# Reviewing a two-helix minibinder against the tail fiber assembly protein

The target is the tail fiber assembly protein, possibly one domain of it.

Target sequence: MATKAINKNGIITVHNGVPKTLYSSSGTYLNAQAMSEASLREAGLYDVVLPEDYNVAIHDLSEIFWDSANAVFTYTKSDKTWSQSLADMKTAKIANLKANANSKLAETDWYIIRKNDDGTAVPSDITTARAAIRTAVGTKETEINALTEKSAVVLYDINLD

Starting design, the first template: DAFSDIEFDEDSLEELKENIIEYIEVLEEYNDNYDSLSDEEKEEYIDELIQYEIVIREQIKLKIRSLQ

Here is the predicted structure of the unmutated complex.
């Protein structure tokens, strides 16, 4: 990652890459972006590395700390907890799934309205596509209801594209 | 000196502002192009957005600490 950090007198400052001015315990470097990697490391600027398999949707990060073994700034991760019950999380996910389906069906609802208005047949490819959306929703709803972990509900992909 | 342990100067504020603007631009580009992006391209966008979120979060934390 391009993210870097420095500890100056116990305060860790994080940057998106090398800052223009680097405030270090060894001094202030006004043109830090011209410094070599070796000089930046000697001044105390090192990479920030995220913990392995970090996923922002299901993990929390600790306060940033110096990992002397690997010479990086990093975090430990922990599992998120949710106060909402598993059942309520499933209900909300399914509601969002159905909202996605309604949005997609709305793109072709005018064919249905026209048929009701003047009898013009809905093209068969449209009828087939609409049925496929409804089948996908039913399958995904069944899969969501079968989940046993809150993190799995959070990660479940409800995209219908 | 004890009363100057945490500092959030004008350079730091400008850096935070630039990171927020860049984060928003990347997010808008991701959203505008979402339907045309491959799974690999989506992962690259998400990784970049996470980097911005980490940097911005840490810089905001430091600003808040400097006000206390």
């Amino acid at each position: 990652m391009a993210t870097k950090a420095i500890n100056k007198n116990g305060i860790i400052t994080v940057h998106n890459g090398v800052p223009k001015t680097l405030y270090s315990s060894s001094g202030t470097y006004l043109n830090a972006q011209a410094m070599s990697e070796a000089s930046l490391r000697e001044a105390g600027l090192y990479d920030v590395v995220l913990p392995e398999d970090y996923n922002v949707a299901i993990h929390d990060l600790s306060e940033i700390f110096w990992d002397s073994a690997n010479a990086v700034f990093t975090y430990t991760k922990s599992d998120k907890t949710w106060s909402q019950s598993l059942a309520d999380m499933k209900t909300a996910k399914i509601a969002n799934l159905k909202a996605n389906a309604n949005s997609k069906l709305a793109e072709t609802d005018w064919y249905i309205i026209r048929k009701n208005d003047d009898g013009t047949a809905v093209p068969s490819d449209i009828t087939t596509a609409r049925a496929a959306i409804r089948t996908a929703v039913g399958t995904k709803e069944t899969e969501i209801n079968a989940l046993t972990e809150k993190s799995a509900v959070v990660l479940y992909d409800i995209n219908l594209d | 000196d004890a009363f100057s342990d945490i500092e959030f100067d004008e350079d730091s504020l400008e850096e935070l502002k630039e990171n927020i603007i860049e984060y928003i631009e990347v997010l808008e580009e991701y959203n505008d192009n979402y339907d045309s992006l491959s799974d690999e391209e989506k992962e690259e966008y998400i990784d970049e957005l996470i980097q911005y979120e980490i940097v911005i979060r840490e810089q905001i934390k430091l600003k808040i600490r400097s006000l206390q």

Nothing here is measured: the structures are predictions, and each effect on binding is a computed judgement drawn from how a structure prediction model rates the interface.

## 1. D9F + R57S + E58R + L62A

On helix 1, the binder's Asp9 has no steady contact with the target. On helix 2, Arg57 grazes the target's Leu61 and Tyr75, Leu62 lies against its Thr13, and Glu58 rests on Val14, Ile64 and Tyr75 while hydrogen-bonding to Tyr75.

Following D9F + R57S + E58R + L62A, the complex with the target is predicted to be much less stable, so the template stays as it is. The model no longer places the binder with confidence, leaving no new contacts to read. E58R may contribute, since it reverses the charge at a well-packed spot, but the four mutations are not separated.

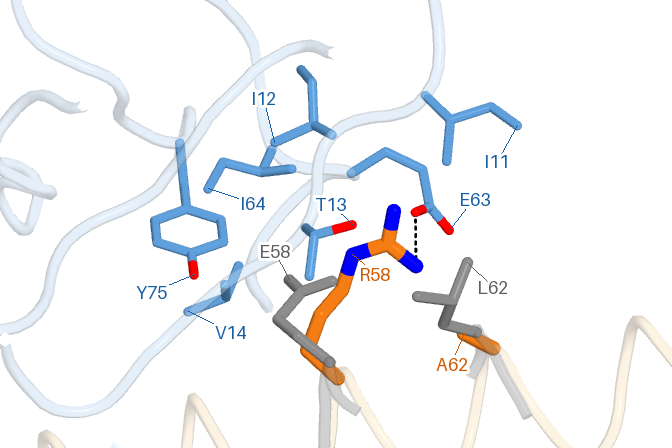
Close-up of E58R and L62A, with the old side chains gray, the new ones orange, and the target's Ile11, Ile12, Thr13, Val14, Glu63, Ile64 and Tyr75 blue. Here and below, any dashes link polar atoms that lie close in one sampled model; only those that persist from model to model count as bonds in the text.

## 2. D9N + D11E + Q59L + L62A

Asp9 and Leu62 return with a different set. Helix 1's Asp11 hydrogen-bonds to the target's Tyr23, and helix 2's Gln59 to the backbone of its Val14.

Judged against the template, D9N + D11E + Q59L + L62A is predicted to confer diminished binding, and the template is kept. Asn9 now hydrogen-bonds to Tyr23, while Glu11 turns to Thr21 and the backbone of Lys20. On helix 2, Leu59 only grazes Val14 and Ala62 reaches nothing steadily. Arg65 also loses its salt bridge with the target's Glu63. A plausible reason is that leucine's side chain cannot replace glutamine's hydrogen bond.

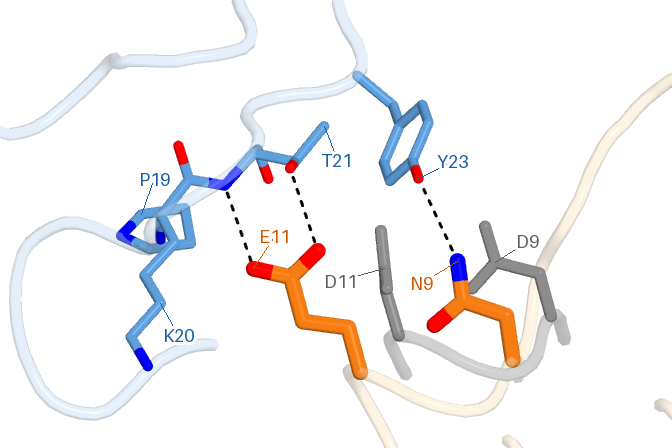
Close-up of D9N and D11E, with the target's Pro19, Lys20, Thr21 and Tyr23.

## 3. E22L + Y52N + R57I + E58I

In the template, Glu22 on helix 1 and Tyr52 on helix 2 both graze the target's Asn16. Arg57 and Glu58 keep the contacts described for the first candidate.

Incorporating E22L + Y52N + R57I + E58I is expected to reduce affinity sharply, and the template does not change. Again the model settles on no reliable placement, so the new side chains cannot be assigned contacts. Ile58 cannot hydrogen-bond to Tyr75 through its side chain, which may be part of the problem, but the set cannot be untangled.

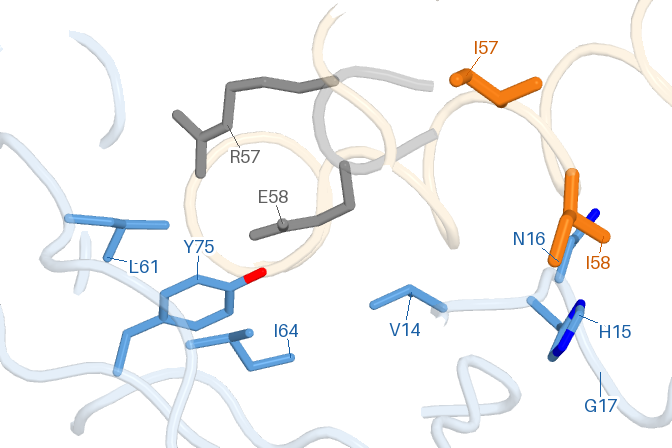
Close-up of R57I and E58I, the variant laid onto the earlier design's pose, with the target's Val14, His15, Asn16, Gly17, Leu61, Ile64 and Tyr75.

## 4. I6V + E58D + K61Q + L62D

Ile6, on helix 1, has no steady target contact. The other three sit on helix 2: Glu58 on Val14, Ile64 and Tyr75, Lys61 in a salt bridge with the target's Glu63, and Leu62 against Thr13.

Following I6V + E58D + K61Q + L62D, predicted binding to the target is greatly reduced, and the template holds. Asp58 keeps Val14 and the hydrogen bond to Tyr75 but no longer packs against Ile64. Gln61 merely grazes Glu63, and Asp62 grazes Ile11 and Ile12. Elsewhere, Tyr34 loses its hydrogen bond to the target's Asn159. One likely cost is the negative charge that L62D places beside two isoleucines.

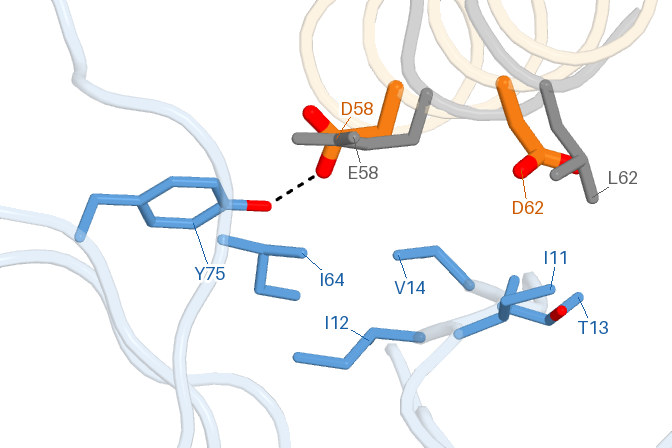
Close-up of E58D and L62D, with the target's Ile11, Ile12, Thr13, Val14, Ile64 and Tyr75.

## 5. F8Q + N19T

Both mutations are on helix 1. Phe8 has no steady contact with the target, and Asn19 hydrogen-bonds to the target's Asn16.

Following F8Q + N19T, the complex with the target is predicted to be more stable, and this candidate becomes the template. Gln8 hydrogen-bonds to the target's Lys8 and rests on its Tyr23. Thr19 gives up the hydrogen bond but packs against Asn16, which now receives hydrogen bonds from Glu22 and, at its backbone, from Glu15. Glutamine's polarity probably suits the place beside Lys8 better than phenylalanine, though the two mutations are not tested apart.

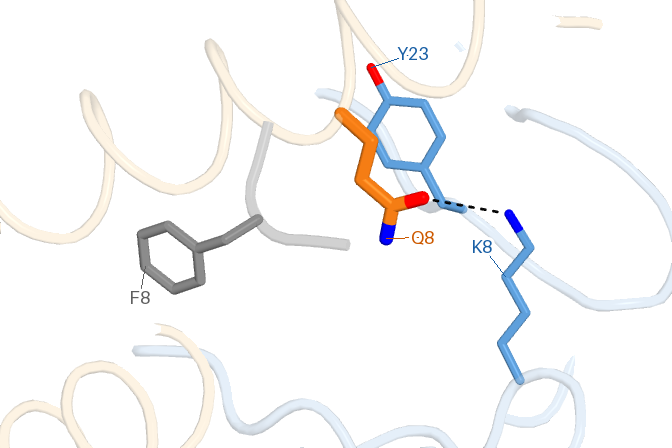
Close-up of F8Q, the old binder laid onto the new pose, with the target's Lys8 and Tyr23.

## 6. S4E + D35S

These mutations also lie on helix 1. Ser4 grazes the target's Tyr23, and Asp35 sits near the target's Asp161, a like charge.

Judged against the template, S4E + D35S is predicted to confer essentially no change in binding, and neither mutation is carried forward. Glu4 forms a salt bridge with Lys8, packs against Tyr23 and hydrogen-bonds to Thr28. Ser35 finds no steady partner, though the like charges are no longer close. Meanwhile Gln51 and Tyr52, on helix 2, lose their packing against the target's Met1, which may offset the gain.

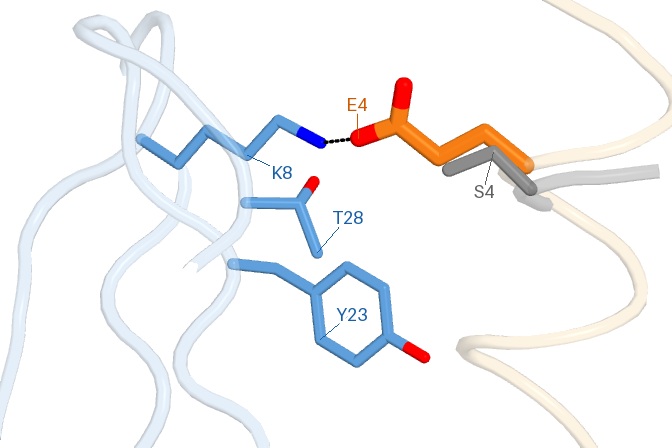
Close-up of S4E, with the target's Lys8, Tyr23 and Thr28.

## 7. Q8F + D35Y + I46E + R57L

Q8F restores the starting residue at a position that now touches Lys8 and Tyr23. Asp35 is near Asp161, Ile46 on helix 2 has no steady target contact, and Arg57 grazes Leu61.

Incorporating Q8F + D35Y + I46E + R57L is expected to reduce affinity severely, so the template remains. The binder shifts on the target, and none of the four new side chains makes steady contact. Asp11 no longer packs against Tyr23, nor Ile50 against the target's Tyr54. Phenylalanine cannot supply Gln8's side-chain hydrogen bond, but the contacts do not show which mutation moves the binder.

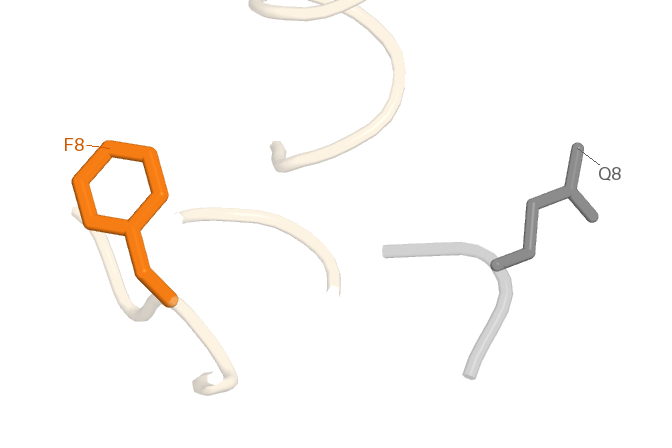
Close-up of Q8F, the old binder laid onto the new pose; no target residue is close enough to be drawn.

## 8. Q8E + D11N + K42N + E58L

Gln8 bonds to Lys8 and lies on Tyr23, while Asp11 both packs against and hydrogen-bonds to Tyr23. On helix 2, Lys42 has no steady target contact, and Glu58 packs against Val14 and Tyr75 with a hydrogen bond to Tyr75.

Following Q8E + D11N + K42N + E58L, predicted binding to the target is greatly reduced, and the template is retained. No dependable placement emerges, so new contacts remain unknown. Like Ile58 in the third candidate, Leu58 cannot form the side-chain hydrogen bond to Tyr75, a possible factor in both sets.

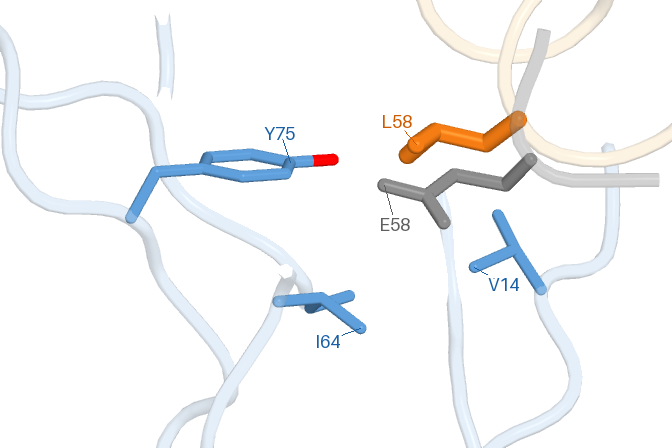
Close-up of E58L, with the target's Val14, Ile64 and Tyr75.

## 9. E7I + D11Y + Q51W + V55K

On helix 1, Glu7 grazes Tyr23, the same target residue that Asp11 holds. On helix 2, Gln51 packs against Met1 and hydrogen-bonds to Thr3, while Val55 packs against the target's Thr3, His15 and Asn16.

Following E7I + D11Y + Q51W + V55K, the complex with the target is predicted to be far less stable, and the template is unchanged. The model cannot place this binder reliably. V55K may hurt by putting a long, charged side chain where a compact hydrophobic one packs, but three other changes accompany it.

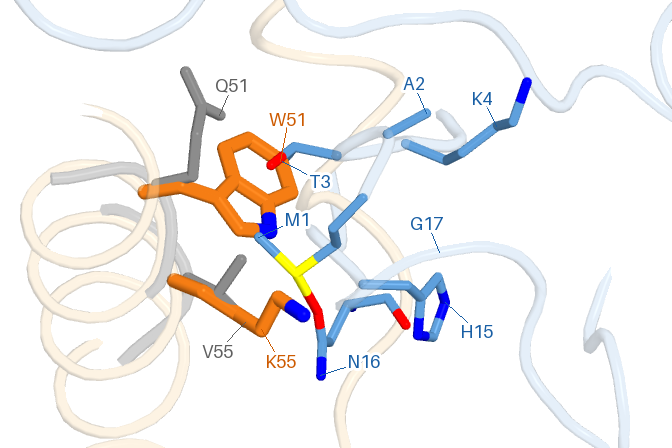
Close-up of Q51W and V55K, the variant laid onto the earlier design's pose, with the target's Met1, Ala2, Thr3, Lys4, His15, Asn16 and Gly17.

## 10. S4E + D35S + I50A + Q51Y

The pair from the sixth candidate returns with two helix 2 mutations. Ser4 grazes Tyr23, Asp35 sits near Asp161, Ile50 packs against Tyr54, and Gln51 contacts Met1 and Thr3.

Judged against the template, S4E + D35S + I50A + Q51Y is predicted to confer improved binding, and all four mutations enter the template. Tyr51 packs against Thr3, Val49 and Leu50 and hydrogen-bonds to Leu50's backbone. Ala50 still meets Tyr54, Glu4 reaches Tyr23 and Thr28, and Ser35 packs against Asp161. Tyr34 gains a hydrogen bond to the target's Asp157, while Gln8 loses its bond to Lys8. Since S4E + D35S alone changes little, the gain probably depends on I50A + Q51Y, which are not separated.

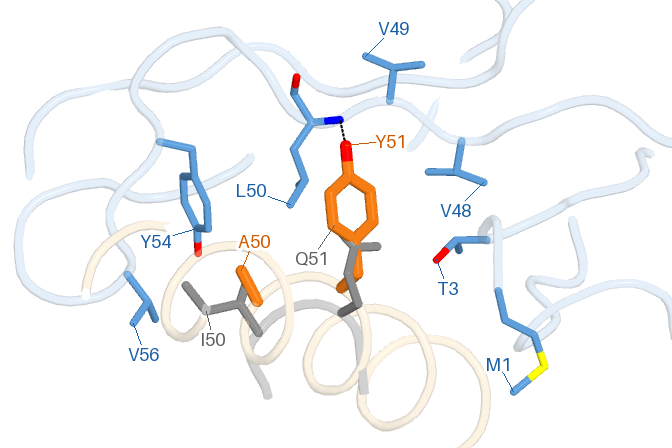
Close-up of I50A and Q51Y, with the target's Met1, Thr3, Val48, Val49, Leu50, Tyr54 and Val56.

## 11. E15L + Y52F + I54V + K61E

Glu15, on helix 1, packs against the target's His15 and hydrogen-bonds to it and to Asn16's backbone. On helix 2, Tyr52 packs against Asn16, Ile54 against Leu50 and Tyr75, and Lys61 pairs with Glu63.

Incorporating E15L + Y52F + I54V + K61E is expected to reduce affinity drastically, so the template stands. With no trustworthy placement, the new contacts are unknown. K61E is a reasonable suspect because it would set two negative charges against each other, but it is not tested alone.

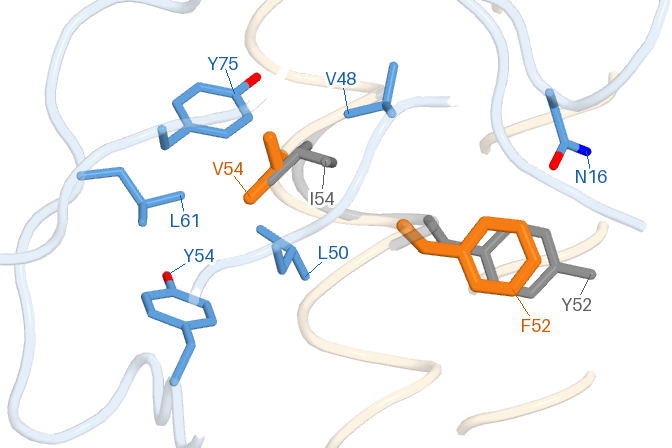
Close-up of Y52F and I54V, the variant laid onto the earlier design's pose, with the target's Asn16, Val48, Leu50, Tyr54, Leu61 and Tyr75.

## 12. D32N + I54V

Asp32, on helix 1, has no steady target contact. Ile54 appears again, packed against Leu50 and Tyr75.

Following D32N + I54V, predicted binding to the target is about unaltered, and the template is not replaced. Val54 keeps both partners, and Asn32 still touches nothing steadily; Leu62 loses its packing against Ile11. Valine is only slightly smaller than isoleucine and equally greasy, which probably explains the tolerance. It also makes I54V a less likely culprit in the previous candidate.

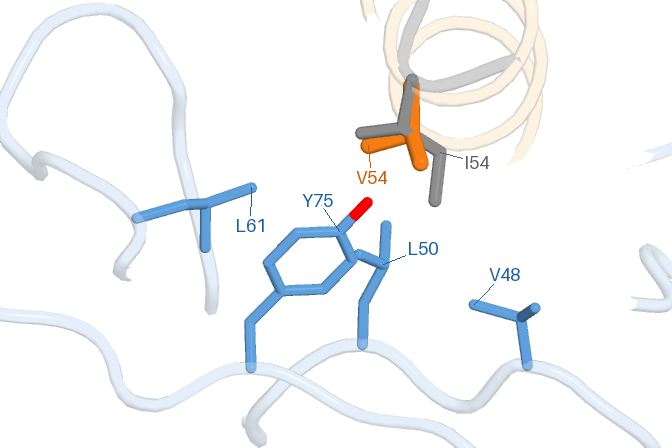
Close-up of I54V, with the target's Val48, Leu50, Leu61 and Tyr75.

## 13. E22M + Y51H + R57F + E58V

Glu22 hydrogen-bonds to Asn16. On helix 2, Tyr51 covers Thr3, Val49 and Leu50, Arg57 packs against Leu61, and Glu58 holds Val14 and Tyr75.

Following E22M + Y51H + R57F + E58V, the complex with the target is predicted to be much less stable, and the template is kept. Met22 packs against Met1, His51 keeps only Thr3 and Leu50, Phe57 finds no steady contact, and Val58 retains Val14 but not Tyr75. Tyr34 also loses Asp157. Valine's inability to replace glutamate's hydrogen bond may contribute, among several simultaneous losses.

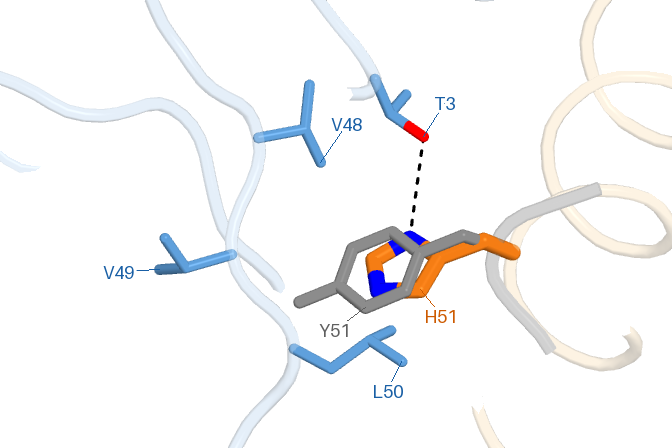
Close-up of Y51H, with the target's Thr3, Val48, Val49 and Leu50.

## 14. Y51F + V55N

Both mutations are on helix 2. Tyr51 packs against Thr3, Val49 and Leu50 and bonds to Leu50's backbone; Val55 packs against Val14, His15 and Asn16.

Judged against the template, Y51F + V55N is predicted to confer diminished binding, and the template remains. Phe51 still packs against Thr3 and Leu50 but, lacking a hydroxyl, cannot keep the hydrogen bond. Asn55 gains hydrogen bonds to Thr3 and His15's backbone while giving up Val14. The lost hydroxyl is a plausible cost, though V55N may share the blame.

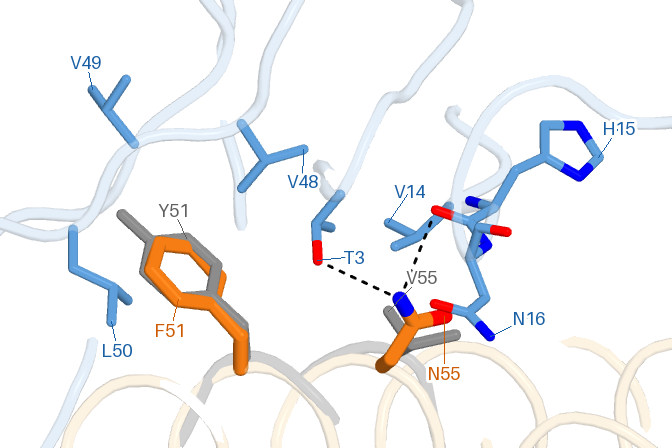
Close-up of Y51F and V55N, with the target's Thr3, Val14, His15, Asn16, Val48, Val49 and Leu50.

## 15. E4R + I54Q + R57N + R65E

Glu4 packs against Tyr23 and hydrogen-bonds to Thr28. On helix 2, Ile54 lies on Leu50 and Tyr75, Arg57 on Leu61, and Arg65 forms a salt bridge with Glu63.

Incorporating E4R + I54Q + R57N + R65E is expected to reduce affinity heavily, and the template carries on. The placement is too uncertain to assign contacts. I54Q may matter, since it puts a polar side chain where valine, another hydrophobic residue, is tolerated.

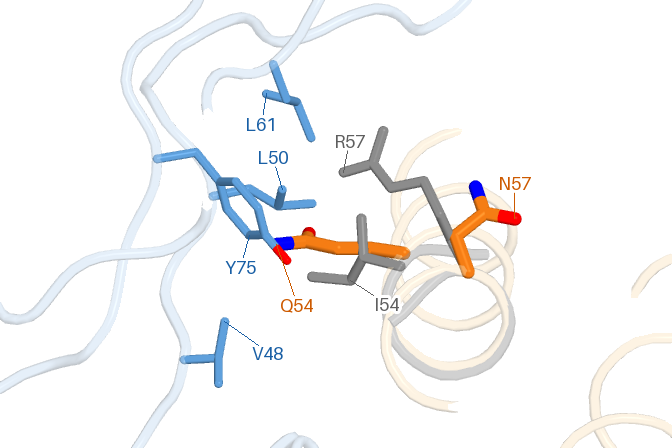
Close-up of I54Q and R57N, the variant laid onto the earlier design's pose, with the target's Val48, Leu50, Leu61 and Tyr75.

## 16. E53L + R65K

Glu53, on helix 2, grazes the target's Val56, and Arg65 pairs with Glu63.

Following E53L + R65K, predicted binding to the target is about unaltered, so neither mutation is adopted. Leu53 still grazes Val56, while Lys65 makes no steady contact despite keeping the positive charge. This suggests that the Arg65 salt bridge adds little by itself, unless E53L compensates in a way the contacts do not show.

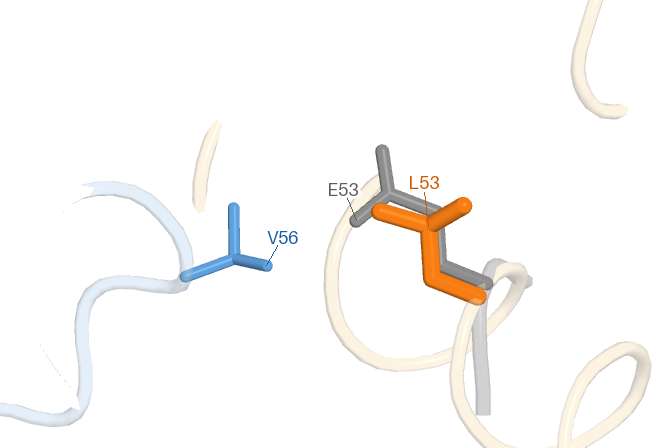
Close-up of E53L, with the target's Val56.

## 17. E4A + E15H + S35A + K61L

On helix 1, Glu4 reaches Tyr23 and Thr28, Glu15 holds His15 and Asn16, and Ser35 packs against Asp161. On helix 2, Lys61 pairs with Glu63.

Following E4A + E15H + S35A + K61L, the complex with the target is predicted to be less stable, and the template is unchanged. Ala4 only grazes Tyr23, the binder's new His15 packs against the target's His15 without hydrogen bonds, and Leu61 finds no steady partner. Ala35 still meets Asp161. Thr19 and Leu62 lose their packing too. Fewer polar and charged partners probably explain part of the drop, with no single mutation identifiable.

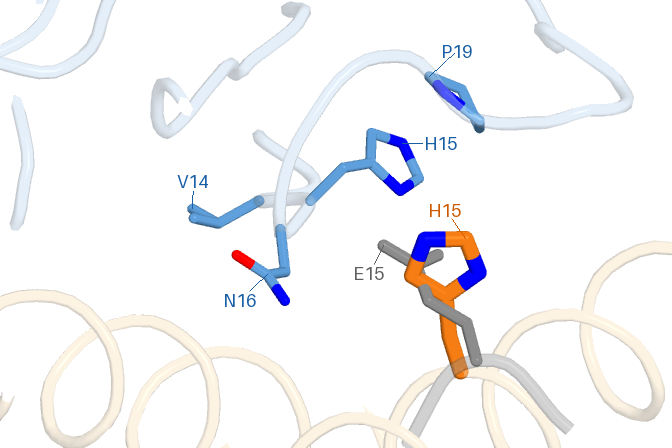
Close-up of E15H, with the target's Val14, His15, Asn16 and Pro19.

## The overall best and what this target wants

The overall best is the tenth candidate, which carries F8Q + N19T + S4E + D35S + I50A + Q51Y relative to the start and is predicted to bind better than it.

Final sequence: DAFEDIEQDEDSLEELKETIIEYIEVLEEYNDNYSSLSDEEKEEYIDELAYYEIVIREQIKLKIRSLQ

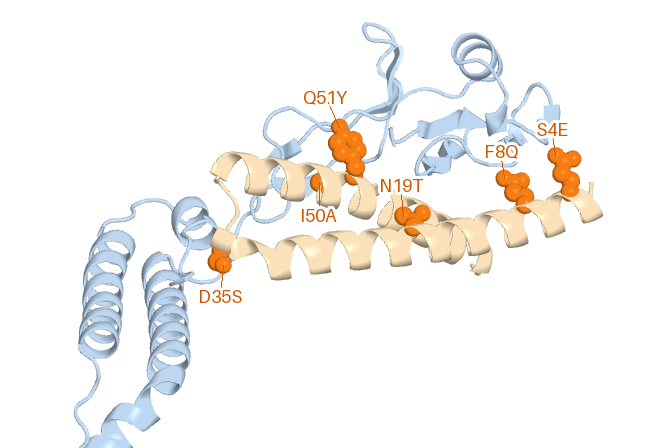
The whole final complex, target pale blue and binder pale orange, with the side chains that differ from the start as orange spheres.

The predictions favor polar and acidic side chains along helix 1. Glu4, Gln8 and Asp11 gather around the target's Tyr23, while Glu15, Thr19 and Glu22 serve His15 and Asn16. Near the helix's end, Tyr34 meets Asp157 and Asn159, and a small, neutral Ser35 avoids a like charge beside Asp161.

Helix 2 wants a mixed face. Tyr51 is the favored residue beside Thr3, Val49 and Leu50, where both its ring and its hydroxyl appear useful. Position 54 should stay hydrophobic, with isoleucine or valine acceptable, and Val55 is best left compact and greasy. Glu58 deserves protection: every set that replaces it is predicted to be far worse, even the one with aspartate, though it is never changed alone. Leu62 and Lys61 also look worth keeping, because each set that alters either one falls behind. Arg65 seems more negotiable, given the near-neutral result with lysine.

What to avoid, then, is negative charge facing Glu63, charge or lost bulk at position 62, and hydrophobic replacements for Glu58. Most of these warnings come from grouped mutations, so single changes at positions 58, 61 and 62 would be the most informative next comparisons.